# Refining a minibinder against a Rhizobium radiobacter transferase-domain protein

The target was a nucleotide-diphospho-sugar transferase domain-containing protein from Rhizobium radiobacter, and the binder was a 90-residue miniprotein.

Target sequence: MLWLDTDAVVHDLSVPVTRFFVGEEVFIYASDNPYWRSPFNAGVFICKGILALELMLEWAALYRPDQWEKHGEQWRCRDARWAGPAYEQGSFVINILPKYSQSVLFKQLPWQVLQSPFPLDNSFTLHFAERFKANIGVYCAAFPQTRLAREE

Starting design: GTPILPDGRIIYAEDLAVFLRNVRNFEDLKRFLKRRAKRLKERGVSPEEIRSRLFDLATWYLEVFYGPDAEKVAREIFKEVFKDDPQYIP

The starting design sat against the target mainly through its first and third helices. Binder residues Phe19, Leu20, Trp60, Tyr61 and Val64 gathered around target Phe118, while Leu16 and Arg21 lay along the target's Asn135 to Phe143 stretch. Binder Glu63 formed a salt bridge with target Arg131, and binder Asn25 hydrogen-bonded to target Asp121.

All structures and binding outcomes here were computed, and none was measured. Each trial was compared with the baseline, the best design up to that point.

## Trial 1: P6A

P6A was predicted to leave binding essentially unchanged. Binder Pro6, in a loop, had only grazed target Arg131, and alanine made no lasting contact. Neighbouring Asp7 settled against Arg131 without evident benefit, and the mutation was not kept.

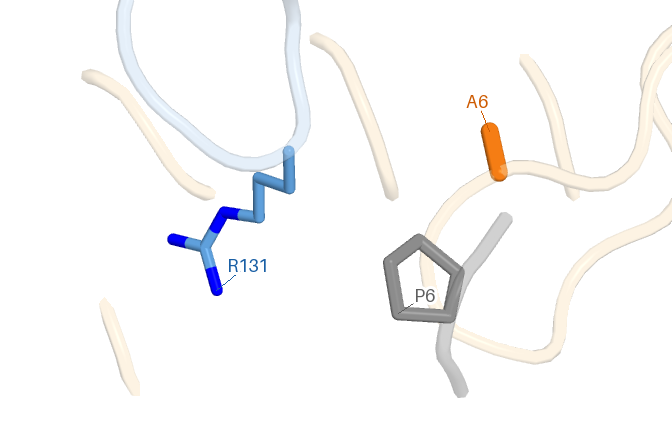
P6A near target Arg131, with the old binder laid onto the new pose, the old side chain gray, the new one orange and target residues blue. In every panel, a dashed line is a polar contact in that particular model; a bond that most other predictions lack is treated as absent in the text.

## Trial 2: W60H

W60H was predicted to improve binding. In the binder's third helix, Trp60 had touched target Phe118, Arg131, Phe132 and Asn135. Histidine gave up Arg131, kept the others and added a hydrogen bond to Asn135, while binder Asp7 came against Arg131.

A smaller, polar ring plausibly suits this spot, where aromatic side chains meet an amide. This variant became the baseline.

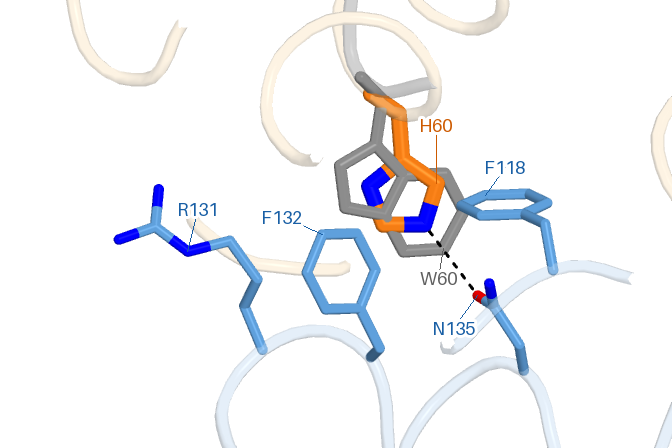
W60H among target Phe118, Arg131, Phe132 and Asn135.

## Trial 3: G1M, L57V and V64A

Together, G1M, L57V and V64A performed about as well as the baseline in silico. Binder positions 1 and 57 had no persistent target contact before or after. Val64, in the third helix, had reached target Asn33, Trp111, Pro117, Phe118 and Phe132, whereas alanine reached only Pro117. Valine's broad contact thus seemed dispensable, unless the other mutations compensated. The baseline stood.

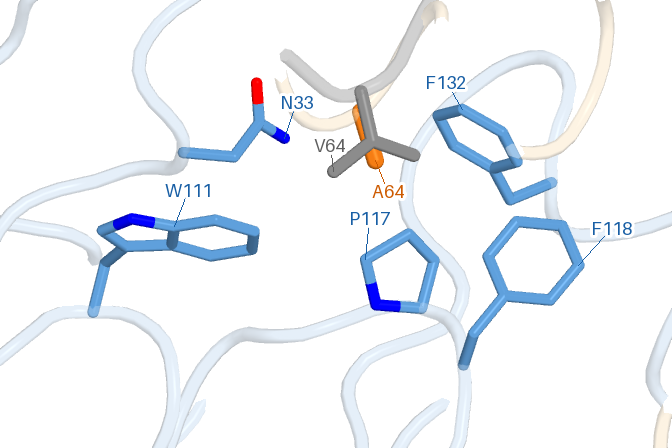
V64A beside target Asn33, Trp111, Pro117, Phe118 and Phe132.

## Trial 4: R21M

R21M made no appreciable difference to predicted binding and was dropped. Like arginine, methionine at this position in the binder's first helix rested against target Ala142 and Phe143. That suggests a long side chain could serve here without a charge.

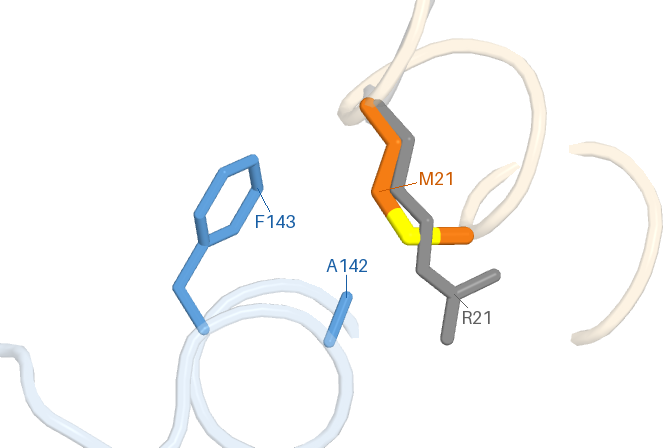
R21M next to target Ala142 and Phe143.

## Trial 5: N25Q

N25Q underperformed in silico and was discarded. Binder Asn25, in a loop, had hydrogen-bonded to target Asp121, but glutamine merely brushed Leu120 and Asp121. Its extra methylene probably carried the amide out of bonding position.

Other contacts shifted too. Binder His60 traded target Phe118 for Arg131, Phe65 lost target Leu120, and Leu20 gained target Pro119.

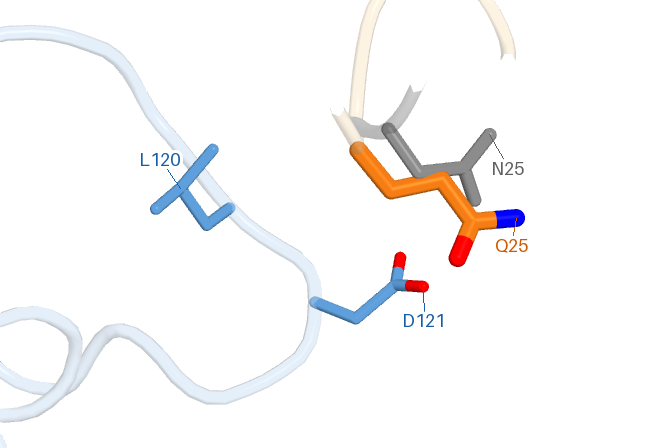
N25Q near target Leu120 and Asp121.

## Trial 6: A17K, R43E and V64A

The combination of A17K, R43E and V64A outperformed the baseline in silico. In the binder's first helix, Ala17 had scarcely reached target Val138 and Ala142, while lysine lay against Ala141 and Ala142. Position 43, in the second helix, made no steady target contact with either side chain, and Ala64 again kept only target Pro117. Binder Tyr61 gained target Leu120, and Arg21 lost target Phe143.

Lysine's hydrocarbon stem may have usefully covered the two alanines, but no mutation was tested alone, so none can take the credit. All three joined His60 in the new baseline.

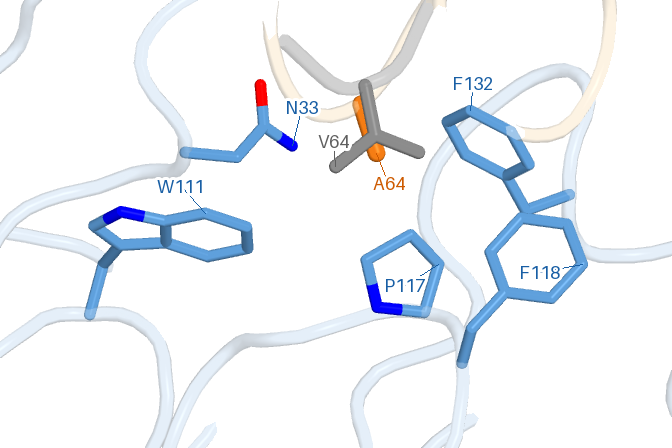
V64A with target Asn33, Trp111, Pro117, Phe118 and Phe132.

## Trial 7: V23M

V23M was predicted to impair binding severely and was rejected. Binder Val23, in a loop, had only skimmed target Pro119, yet the variant could not be placed reliably on the target. That faint contact does not explain the result. Methionine may have disturbed the loop carrying Arg24 and Asn25.

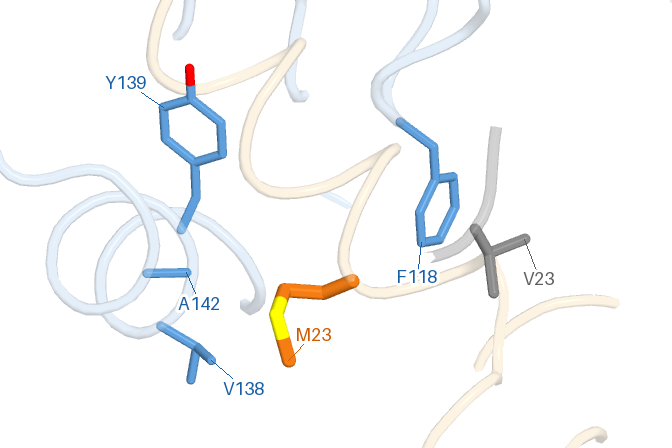
V23M laid onto the earlier design's pose, near target Phe118, Val138, Tyr139 and Ala142.

## Trial 8: D7Y, A13M and Y61I

With D7Y, A13M and Y61I, the design underperformed by a wide margin in silico. Tyrosine at binder position 7 touched target Glu130 and Arg131 and hydrogen-bonded to the Arg131 backbone, but sacrificed aspartate's salt bridge. Met13 reached target Val138 more fully than alanine had. Ile61 kept target Phe118 but lost Leu120.

Binder Ile4, His60 and Phe65 also lost target Val138, Phe118 and Leu120, respectively, although Ala64 gained Phe132. The missing charge pair and thinner hydrophobic cover are both plausible causes. None of the mutations was kept.

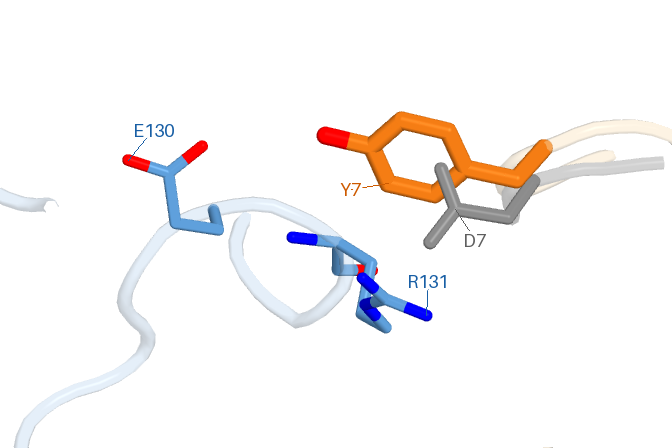
D7Y beside target Glu130 and Arg131.

## Trial 9: A13F, K17R and F65Y

A13F, K17R and F65Y were jointly predicted to impair binding, leaving the baseline in place. Binder Phe13 extended to target Val138 and Ala141, while Arg17 held Ala142 but not Ala141. Tyr65, in the third helix, retained target Trp111 and lost Leu120. Binder Arg21 regained target Phe143, but Ile4 and Asp7 no longer nestled against Ala134 and Arg131, respectively.

A hydroxyl may fit poorly in the nonpolar surroundings of position 65, though bulk at position 13 could also be responsible.

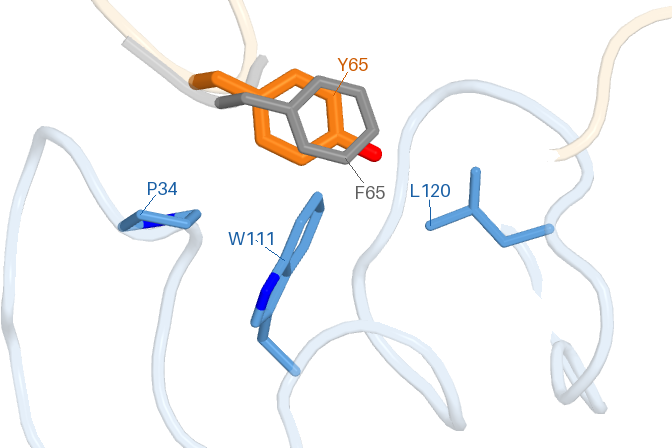
F65Y near target Pro34, Trp111 and Leu120.

## Trial 10: A13K, R21L and A64G

The variant carrying A13K, R21L and A64G underperformed in silico and was set aside. Binder Lys13 met target Val138. Leu21 touched target Ala142 and Phe143, but lacked the hydrogen bond that the baseline's arginine made to the Ala142 backbone. Gly64 had only glancing contacts, even with target Pro117, and binder Ile4, Asp7 and Lys17 lost some packing.

Glycine tends to destabilize helices, which makes it a reasonable but unproven suspect.

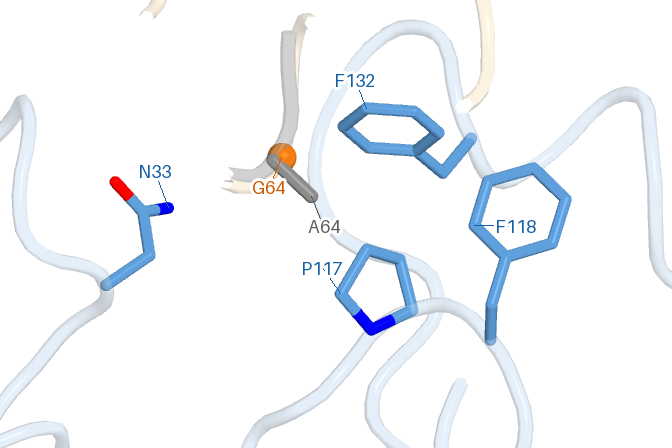
A64G near target Asn33, Pro117, Phe118 and Phe132.

## Trial 11: R24F, E63R and F65I

R24F, E63R and F65I together were predicted to impair binding drastically and were not retained. No dependable complex emerged, so the new contacts are unknown. In the baseline, binder Arg24 lay along target Pro119, Leu120 and Asp121, Glu63 paired with target Arg131, and Phe65 covered target Trp111 and Leu120. Reversing the charge at position 63 could have turned attraction into repulsion, but its share of the damage cannot be separated.

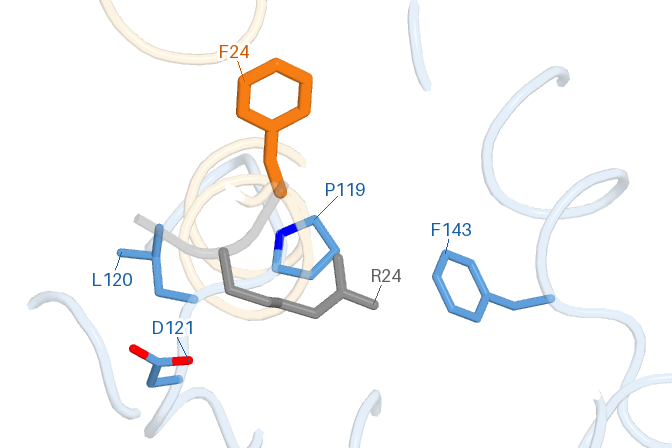
R24F laid onto the earlier design's pose, beside target Pro119, Leu120, Asp121 and Phe143.

## Trial 12: R21L, Y61W and A64I

R21L, Y61W and A64I left predicted binding about level, so the baseline stayed. Binder Leu21 again exchanged the backbone hydrogen bond for contact with target Phe143, and Trp61 preserved tyrosine's contacts with target Phe118 and Leu120. Ile64 spread across target Trp111, Pro117, Phe118, Leu120 and Phe132.

That added coverage brought no net gain. It may have been offset, since binder Asp28 approached the like-charged target Asp121 and binder Lys17 lost target Ala141.

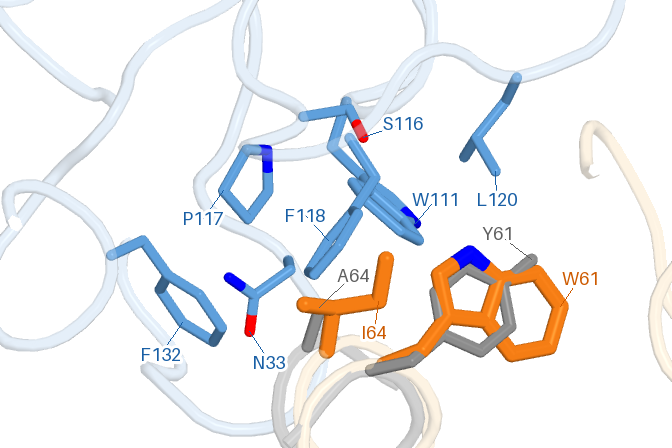
A64I and Y61W among target Trp111, Pro117, Phe118, Leu120 and Phe132.

## Trial 13: R21K

R21K was roughly neutral in silico and was not adopted. Binder Lys21 still touched target Ala142 but made no hydrogen bond to its backbone, suggesting that this bond contributed little. Binder Asp7 and Lys17 also eased away from target Arg131 and Ala141, respectively, without clear cost.

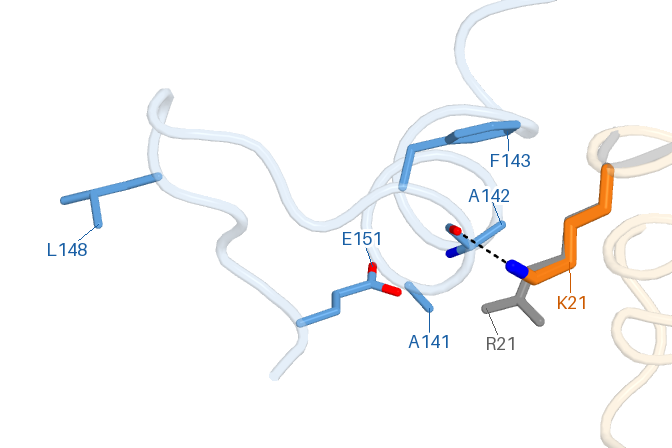
R21K near target Ala141, Ala142 and Phe143.

## Trial 14: K17R

On its own, K17R matched the baseline in silico and did not replace it. Binder Arg17 only brushed target Val138 and Ala142, Ile4 lost target Ala134 and Val138, and Arg21 lost its hydrogen bond.

Lysine's particular packing therefore appeared unnecessary, which weakens it as the explanation for trial 6. The result also points toward the other mutations as the trouble in trial 9.

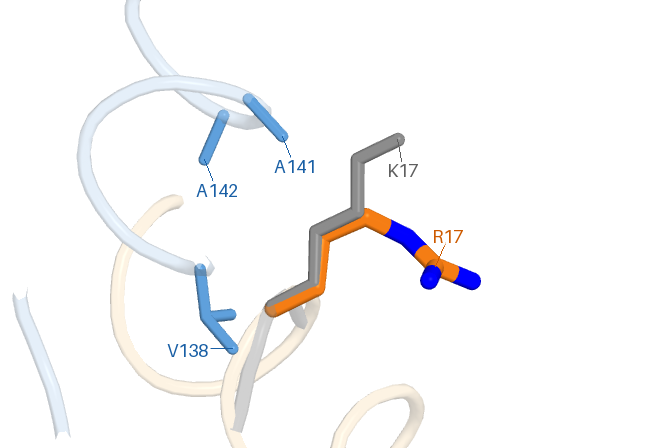
K17R beside target Val138, Ala141 and Ala142.

## Trial 15: F19Y, E63D and A64K

F19Y, E63D and A64K underperformed heavily in silico and were discarded. Binder Tyr19 still met target Phe118, and Asp63 kept the salt bridge to target Arg131. Lys64 touched target Trp111 and Pro117 and formed a salt bridge with target Asp32. Meanwhile, binder Ile4, Arg24 and His60 lost packing with target Val138, Asp121 and Asn135, respectively.

The new salt bridge did not rescue the variant. Burying a charge or a hydroxyl among hydrophobic residues may have been costly, though neither was isolated.

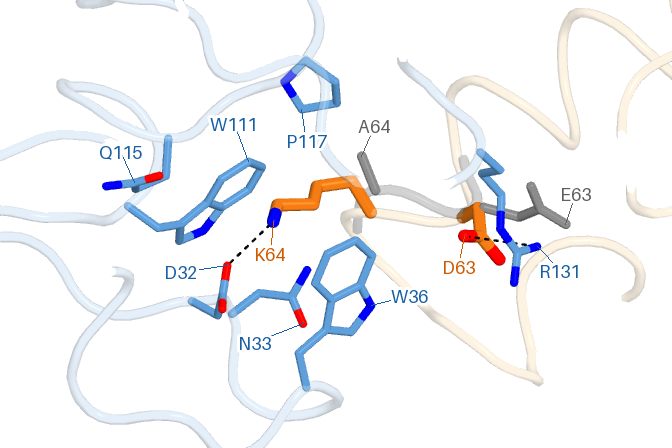
A64K and E63D near target Asp32, Trp111, Pro117 and Arg131.

## The final design and what the target favored

The best design came from trial 6 and carried A17K, R43E, W60H and V64A. It was predicted to bind far better than the starting design, with a confidently modelled interface.

Final design: GTPILPDGRIIYAEDLKVFLRNVRNFEDLKRFLKRRAKRLKEEGVSPEEIRSRLFDLATHYLEAFYGPDAEKVAREIFKEVFKDDPQYIP

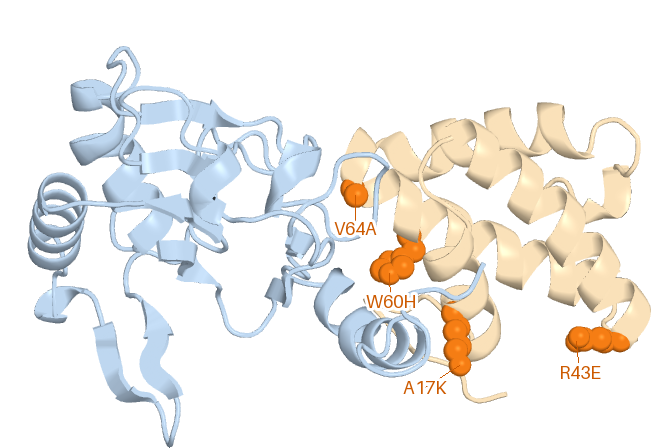
The final complex, with the target pale blue, the binder pale orange and side chains that differ from the start as orange spheres.

The predictions favored a hydrophobic centre, with binder Phe19, Leu20 and Tyr61 around target Phe118, Phe65 against Trp111 and Leu120, and Leu16 against Val138. Among polar contacts, the best single-mutation support was for binder His60 at target Asn135 and binder Asn25 at target Asp121. The final model also placed acidic binder residues 7 and 63 at target Arg131, and binder Arg24 along target Pro119 to Asp121.

Binder position 17 accepted lysine or arginine, and position 21 accepted several long side chains. Alanine, valine and isoleucine all appeared workable at position 64.

The predictions argued against methionine at binder position 23 and glutamine at 25. Less certainly, because these changes came in groups, they disfavored enlarging Ala13, removing the acid at 7 or 63, replacing the aromatic ring at 61 or 65, adding a hydroxyl at 19 or 65, and placing glycine or lysine at 64.